The target is the ribonuclease P protein component from the Parcubacteria group: MAHSYSLSRGDFKEIEKARFRREHGKLFTLTHGALSAAVSGVKFSCVVSKKVSSKAVERNLIKRRCRAAVLERVPRARGSTALVFYAKKTALGATYAEIKHDIADLLEKSREN

The starting binder is a nanobody, numbered sequentially along its chain: QVKLQQSGGGLVQPGGSLRLSCAASESIISIADSGWYRQAPGNQRELVATIDKSGSTTYADSVKGRFTISRDNAKNTVYLQMNNLEPGDTAVYYCNLLDDLEGDWVEVYWGQGTQVTVSS

Predicted complex (target, then binder):
């Protein structure tokens, strides 16, 4: 319903248009900012482009590990904030432990700003 | 708006059992990924178990063989059956539900948490 509608590609553009902030990690870049609409849950996305890997299996593994790492560290209540984690090429071949560490550092940095 | 209500925690002796419940306010359990996480004092939150929308499950190594995640679509509830409990299982347990959205976005909803204490 309206929830899914408000979380479309337009939501990405809202983050990019608003005064969003970026945190840089070894494996991911985190872009974060306020959403224009109130939401009750925490919204996030893990983005792995074909520039990181041409193989869907590899991209999906990075996405799954990113999601799992975010869920271990993201605050349970984060208001109307969206989080987008963009994988760097260095994420290809990274271990789950390395991904967790990078995501944790990024989330900590995002709370400082 | 989805709300998750948890129940079933408490104090139990080592070797005992508990069943945690996580009821969603809307009928989306059957089409969403769900999980249980725990956080002991002074520690980071850690994954305990997941169940995806197809019914496939995963478990942390520390609980495998002792804990079982399941869901009841008719009751819109996810469960965590915890057997052979150990003092190291003492933590606040949180359930979550992942609502997959357009464009690879995920909205995650969390339960309020329930205390599980395992002590002799």
């Amino acid at each position: 319903m309206a929830h899914s509608y408000s979380l479309s590609r337009g939501d990405f553009k809202e983050i990019e248009k608003a005064r969003f902030r970026r945190e840089h990690g070894k494996l991911f870049t985190l872009t974060h900012g306020a959403l224009s609409a109130a939401v009750s849950g925490v919204k996030f996305s893990c983005v792995v482009s074909k520039k990181v890997s041409s193989k869907a299996v590899e991209r999906n593994l990075i996405k799954r590990r990113c999601r799992a790492a975010v869920l271990e560290r993201v605050p349970r209540a984060r208001g109307s904030t969206a989080l987008v984690f963009y994988a760097k090429k260095t994420a290809l071949g990274a271990t789950y432990a390395e991904i967790k560490h990078d995501i944790a550092d990024l989330l900590e940095k995002s709370r400082e700003n | 708006q989805v709300k998750l209500q948890q129940s079933g925690g408490g104090l139990v002796q080592p070797g005992g059992s508990l069943r945690l419940s996580c009821a969603a306010s809307e009928s989306i359990i059957s089409i969403a990924d769900s999980g249980w996480y725990r956080q002991a004092p002074g520690n980071q939150r850690e994954l305990v178990a997941t169940i995806d929308k197809s019914g496939s499950t995963t478990y942390a190594d520390s609980v495998k063989g002792r804990f079982t995640i399941s869901r009841d679509n008719a009751k819109n509830t996810v469960y965590l059956q915890m057997n052979n409990l150990e003092p190291g299982d003492t933590a606040v347990y949180y359930c979550n539900l992942l609502d997959d959205l357009e464009g690879d976005w995920v909205e995650v909803y969390w339960g309020q948490g329930t205390q599980v204490t395992v002590s002799s």

All structures and binding outcomes here are computational predictions, and none was measured in an assay.

## Step 1: Asp104Met/Tyr109Arg

These two CDR3 mutations were predicted to weaken binding greatly. The binder's Asp104 had formed a salt bridge with target Lys63, which methionine cannot make, and Tyr109 had rested against target Ser40 and Gly41. The variant had no reliable pose, so its contacts could not be judged.

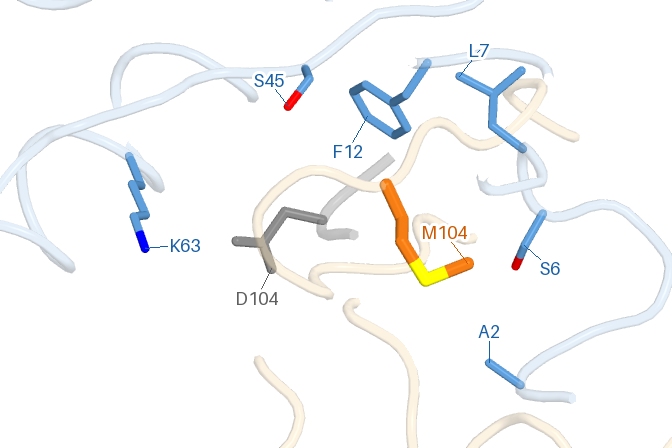
Asp104Met near target Ser45 and Lys63, with the old side chain gray, the new one orange and target residues blue. Here and below, any dashes link polar atoms that lie close in one sampled model; the text counts only contacts that most of the models share.

## Step 2: Gly103Leu/Asp104Tyr

This variant was expected to be a weaker binder than the baseline. Tyr104 kept the backbone hydrogen bond to target Ser45 but lost the Lys63 salt bridge, while Leu103 only grazed target Leu7. Gains elsewhere, including a salt bridge from binder Asp33 to target Arg67, apparently did not compensate.

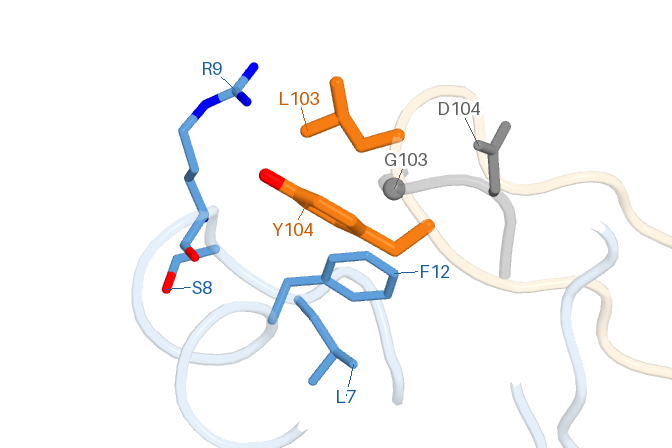
Gly103Leu/Asp104Tyr near target Leu7, Arg9 and Phe12, with the old binder superposed on the new pose.

## Step 3: Glu107Gln

Glu107Gln left predicted binding essentially unchanged and was not kept. Glutamate had hydrogen-bonded to the backbone of target Gly41; glutamine bonded instead to target Lys43 and the Ser40 and Val42 backbone. Binder Tyr109 lost its packing, perhaps offsetting the gain.

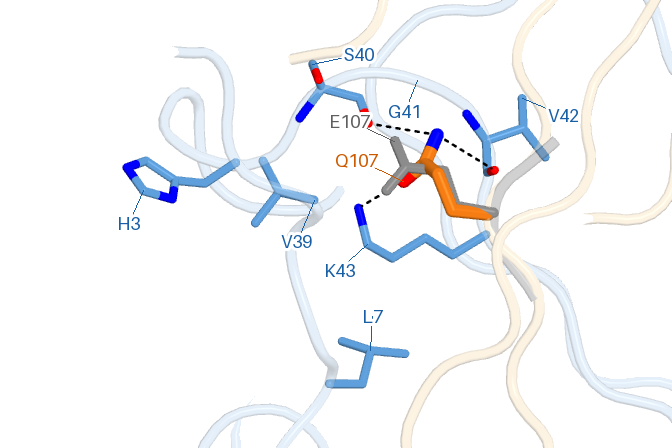
Glu107Gln beside target Ser40, Gly41, Val42 and Lys43.

## Step 4: Asn96Phe/Val108Arg

A much weaker binder was expected from this pair, and no dependable pose emerged. Asn96 had only brushed target Leu71, but Val108 had nestled against target Val42, Phe44 and Leu71. That hydrophobic patch would probably suit a long, charged arginine poorly.

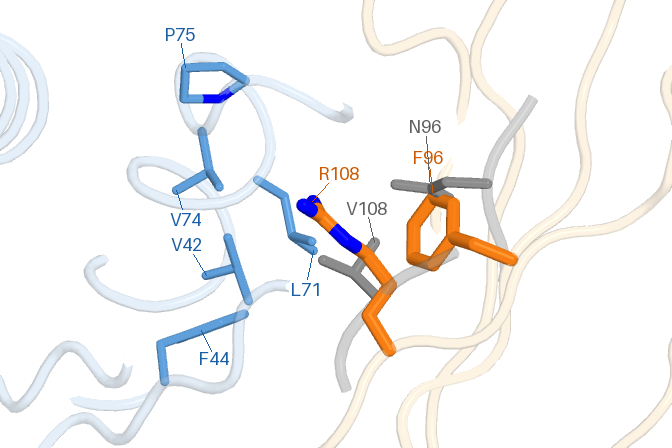
Asn96Phe/Val108Arg near target Val42, Phe44 and Leu71.

## Step 5: Asp104Tyr/Tyr109Val

Together these mutations were predicted to weaken binding sharply. Tyr104 reached target Arg9 and Phe12 but gave up the Lys63 salt bridge. Val109 made no lasting contact, and binder Glu107 lost its hold on target Gly41.

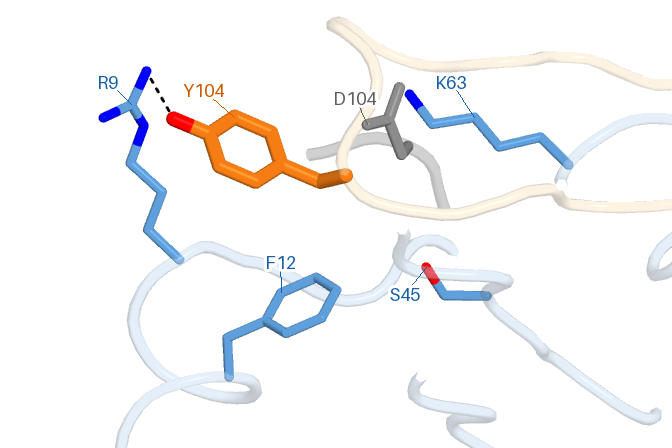
Asp104Tyr with target Arg9, Phe12, Ser45 and Lys63.

## Step 6: Val108Lys

Val108Lys alone was expected to make a far weaker binder. Valine had combined hydrophobic packing with a backbone hydrogen bond to target Val42, and with lysine the model found no convincing pose. Burying a charge among nonpolar side chains is costly, a likely explanation here.

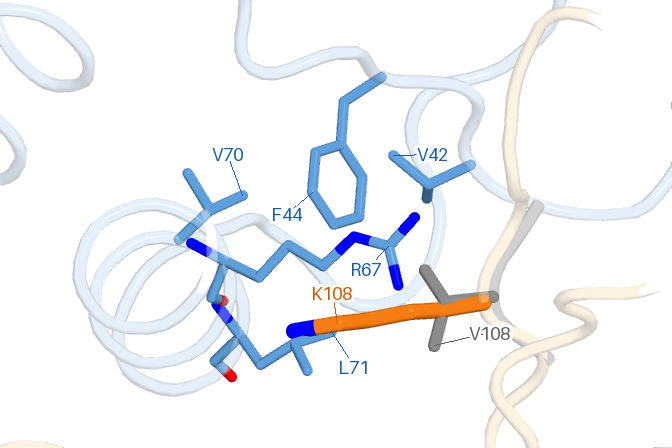
Val108Lys superposed on the baseline pose, near target Val42, Phe44 and Leu71.

## Step 7: Asp100Trp/Val108Trp

The double tryptophan variant was predicted to weaken binding severely, and its placement was uncertain. It removed the acid that had paired binder position 100 with target Arg67. Although hydrophobic, tryptophan may also have been too bulky for valine's place at 108.

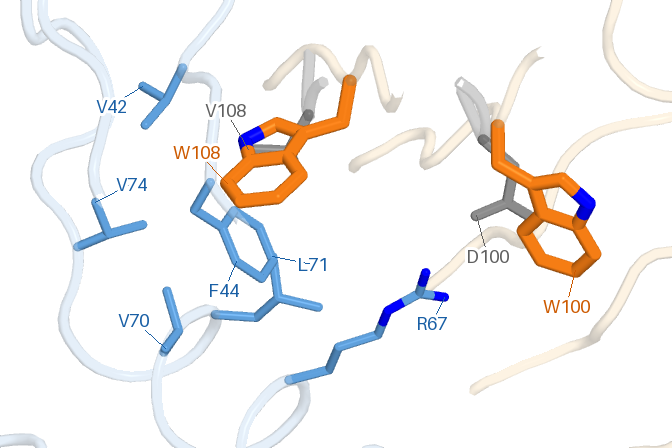
Asp100Trp/Val108Trp superposed on the baseline pose, near target Phe44, Arg67 and Leu71.

## Step 8: Val106Phe

Val106Phe was predicted to strengthen binding and became the baseline. Like valine, phenylalanine made a backbone hydrogen bond with target Phe44 and lay against both Phe44 and Arg67. Its broad ring plausibly covered them better, since aromatics pair well with other rings and with arginine. Binder Leu98 also gained contact with Phe44. The improvement came despite losing Asp100's salt bridge and some packing by Val108 and Tyr109.

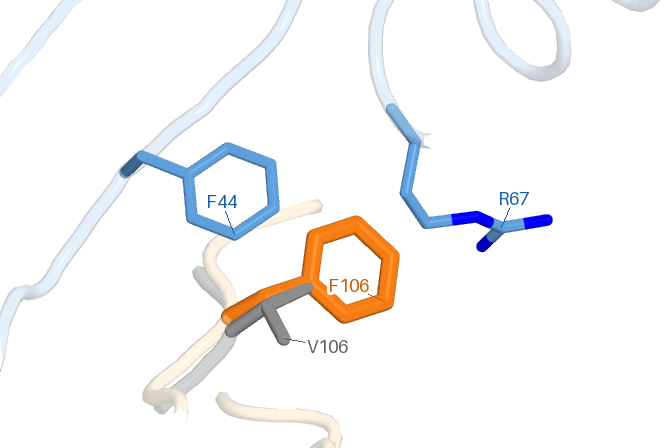
Val106Phe beside target Phe44 and Arg67.

## Step 9: Glu102Pro/Val108Asp

This combination was expected to be a much weaker binder, with no trustworthy pose. Glu102 had made no stable contact, though proline could have constrained the loop. Aspartate replaced the valine that had met target Leu71, probably another mismatch between a charge and a nonpolar surface.

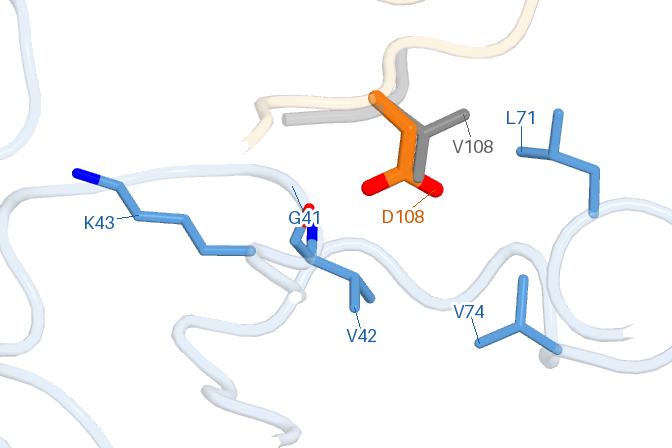
Val108Asp superposed on the baseline pose, near target Val42, Leu71 and Val74.

## Step 10: Ile31Asn/Glu107Gln

A stronger binder was expected from these mutations, and both joined the baseline. Glu107 had by then only packed against target Lys43; glutamine added hydrogen bonds to it and to the Ser40 and Val42 backbone. Binder Val108 regained target Phe44, while Asn31, in CDR1, just skimmed target Met1. The contacts pointed toward glutamine, but it had been neutral alone on the earlier baseline, so the credit remained uncertain.

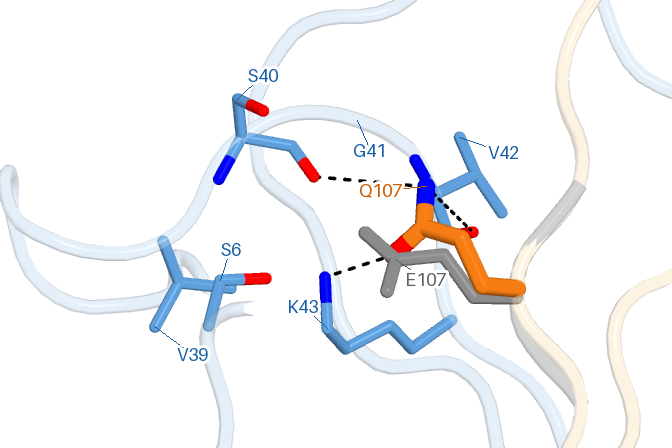
Glu107Gln with target Ser40, Val42 and Lys43.

## Step 11: Asn96Trp/Asp99Glu

The pair was predicted to weaken binding substantially. Trp96 packed against target Leu71, while position 99 still had no persistent contact. Tyr37, in the binder's framework, lost its packing with target Leu71 and Glu72 and bonded to Arg76 instead, suggesting that the large ring had crowded it.

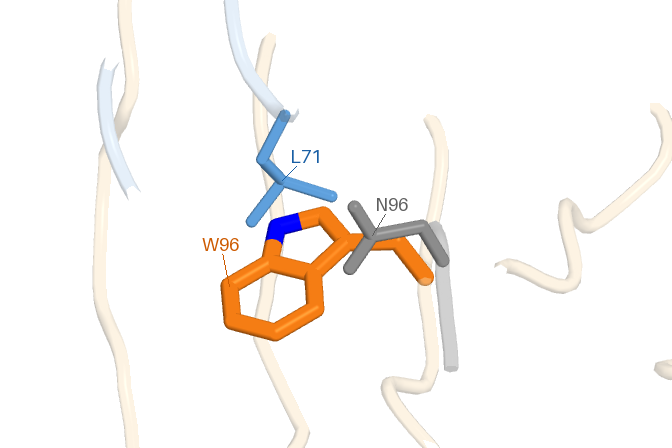
Asn96Trp beside target Leu71.

## Step 12: Asn96Phe/Gln107Ala

Here the variant was expected to be a far weaker binder. Phe96 reached target Leu71, but alanine dropped all of Gln107's hydrogen bonds, and binder Gln44 and Arg45 lost contacts with target Arg73. Either mutation could have been responsible.

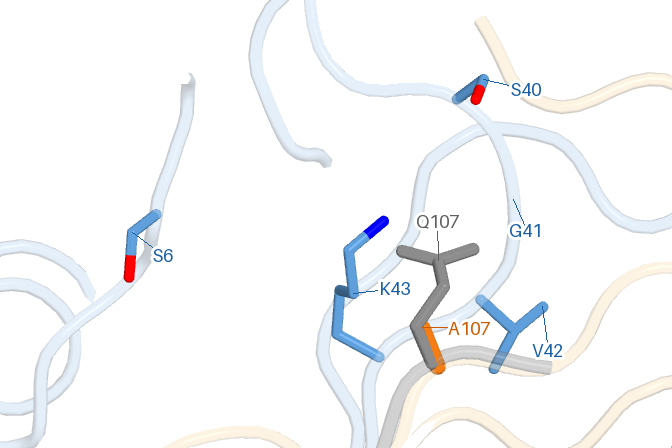
Gln107Ala near target Ser40, Val42 and Lys43.

## Step 13: Leu101Thr

Leu101Thr was predicted to weaken binding. Leucine had leaned on target Lys43, which the shorter threonine scarcely reached, and binder Gln107 lost its hydrogen bond to that lysine. Leucine may have been holding the flexible side chain in place.

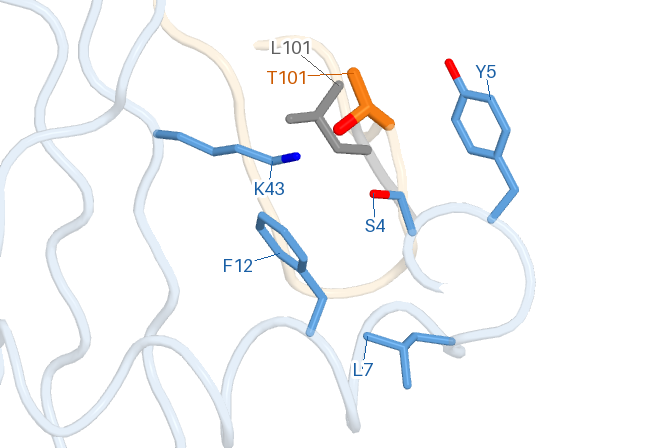
Leu101Thr near target Leu7, Phe12 and Lys43.

## Step 14: Asp104Tyr

On its own, Asp104Tyr was expected to give a much weaker binder. The ring packed against target Phe12, Ser45 and Val47, and the backbone bond to Ser45 survived, but the Lys63 salt bridge disappeared. Every replacement at 104 had removed the negative charge, which seemed to matter more than extra packing.

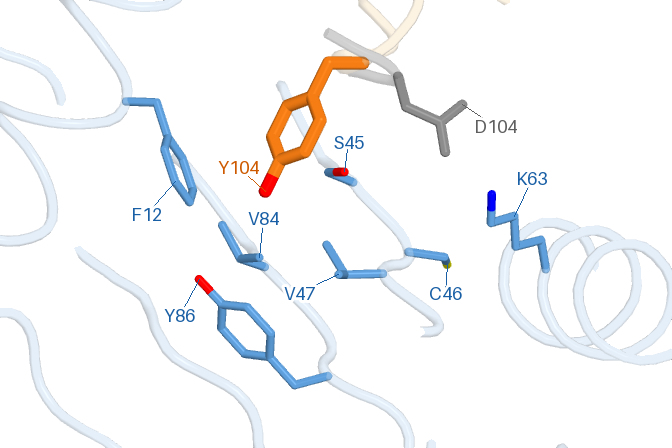
Asp104Tyr among target Phe12, Ser45, Val47 and Lys63.

## Step 15: Val108Asp

This single mutation was predicted to weaken binding drastically. The nanobody adopted a different pose, with Asp108 leaving target Val42, Phe44 and Leu71 to hydrogen-bond with Ser4, Tyr5 and Ser6. The hydrophobic patch appeared to tolerate negative charge no better than positive.

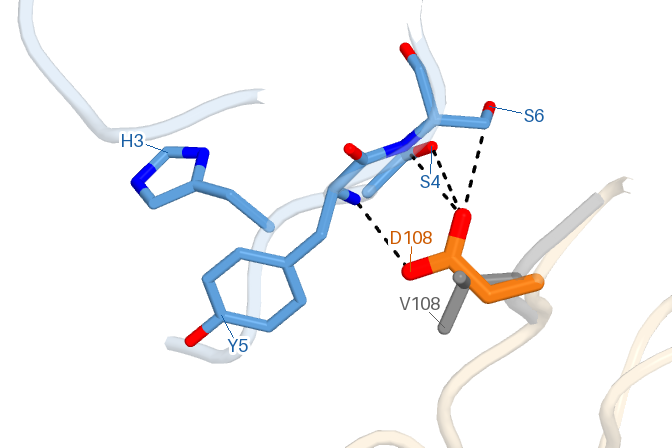
Val108Asp near target Ser4, Tyr5 and Ser6, with the old binder superposed on the new pose.

## Step 16: Leu101Ser/Phe106Tyr

These substitutions were expected to yield a weaker binder. Tyr106 preserved phenylalanine's contacts and added a hydrogen bond to target Arg67. Ser101, however, lost target Lys43, and binder Gln107 again lost its bond to it, echoing step 13. The Asp104 salt bridge also broke. Tyrosine's own effect could not be separated.

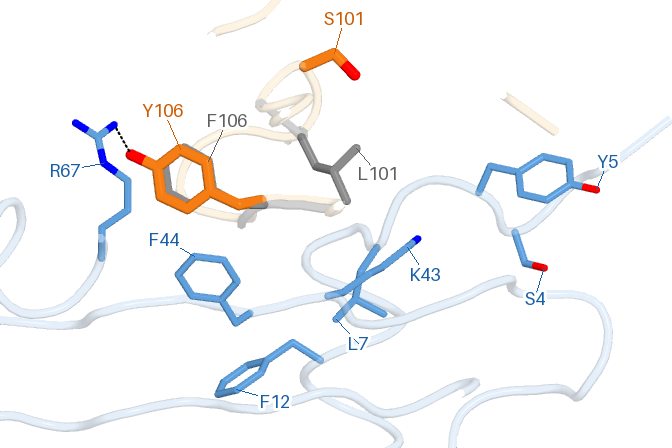
Leu101Ser/Phe106Tyr near target Lys43, Phe44 and Arg67.

## Step 17: Asp100Ser/Val108Ile

This pair was predicted to strengthen binding and was carried forward. Isoleucine kept the backbone bond to target Val42 and the packing on Phe44 and Leu71, and it also packed against Val42. One extra carbon probably filled the patch better, though it was not tested alone. Neither residue at 100 held a lasting contact, and binder Gln107 gave up its bond to target Ser40.

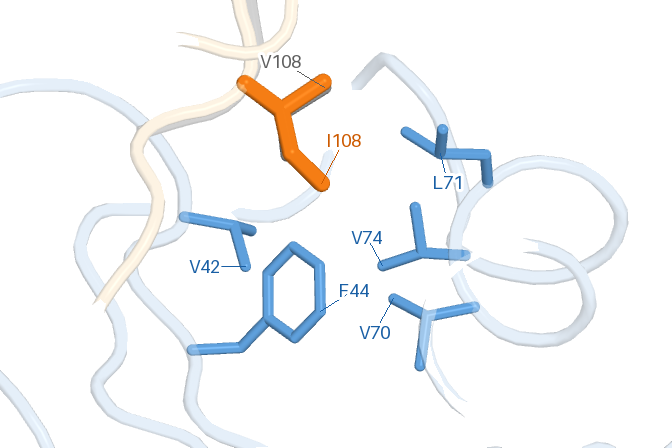
Val108Ile among target Val42, Phe44 and Leu71.

## Step 18: Phe106Lys/Gln107Trp

Relative to the new baseline, this variant was expected to be a weaker binder. Lys106 retained its packing and backbone bond but put a positive charge near target Arg67. Trp107 spread across target Val39 to Lys43 without glutamine's hydrogen bonds, and binder Asp104 lost its backbone bond to target Ser45.

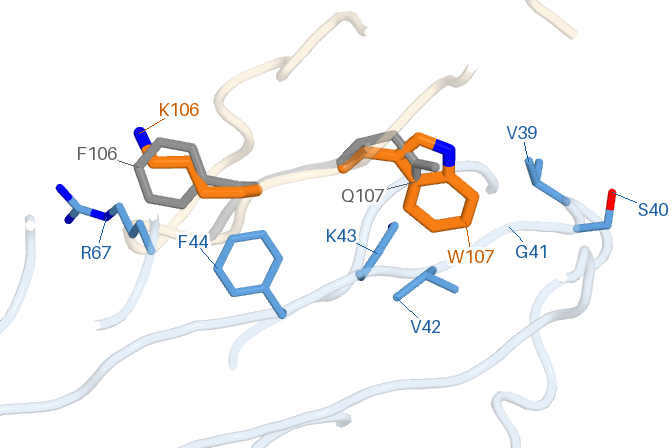
Phe106Lys/Gln107Trp near target Val39 through Phe44 and Arg67.

## What the target wants

The best design came from step 17 and carried Ile31Asn/Asp100Ser/Val106Phe/Glu107Gln/Val108Ile. It was expected to be a far stronger binder than the starting nanobody, with a confidently modelled interface.

Its sequence: QVKLQQSGGGLVQPGGSLRLSCAASESIISNADSGWYRQAPGNQRELVATIDKSGSTTYADSVKGRFTISRDNAKNTVYLQMNNLEPGDTAVYYCNLLDSLEGDWFQIYWGQGTQVTVSS

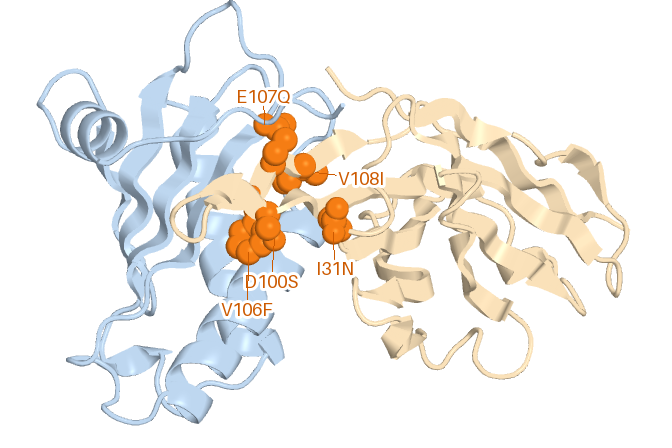
The final complex, with the target pale blue, the binder pale orange and the side chains that differ from the start as orange spheres.

The predictions favor a CDR3 running alongside the target's Val42–Ser45 strand, held by backbone hydrogen bonds from binder positions 104, 106 and 108. They favor aspartate at 104 for target Lys63, phenylalanine at 106 against Phe44 and Arg67, and a compact, branched hydrophobic residue at 108 against Val42, Phe44 and Leu71. Around target Lys43, they favor leucine at 101 and, less certainly, glutamine at 107.

Binder Trp105 packed broadly, including against target Leu7, Phe12 and Val84, while framework residues Tyr37, Arg45, Leu47, Tyr94 and Trp110 met the target between Leu71 and Arg76. None of these was mutated, so their importance is inferred from contacts alone.

The predictions argue most clearly against a charge at 108, losing the acid at 104, or a small polar residue at 101. Aromatics at 96, tryptophan at 107 or 108, lysine at 106 and replacements for Tyr109 also fared poorly, though only in combination with other mutations.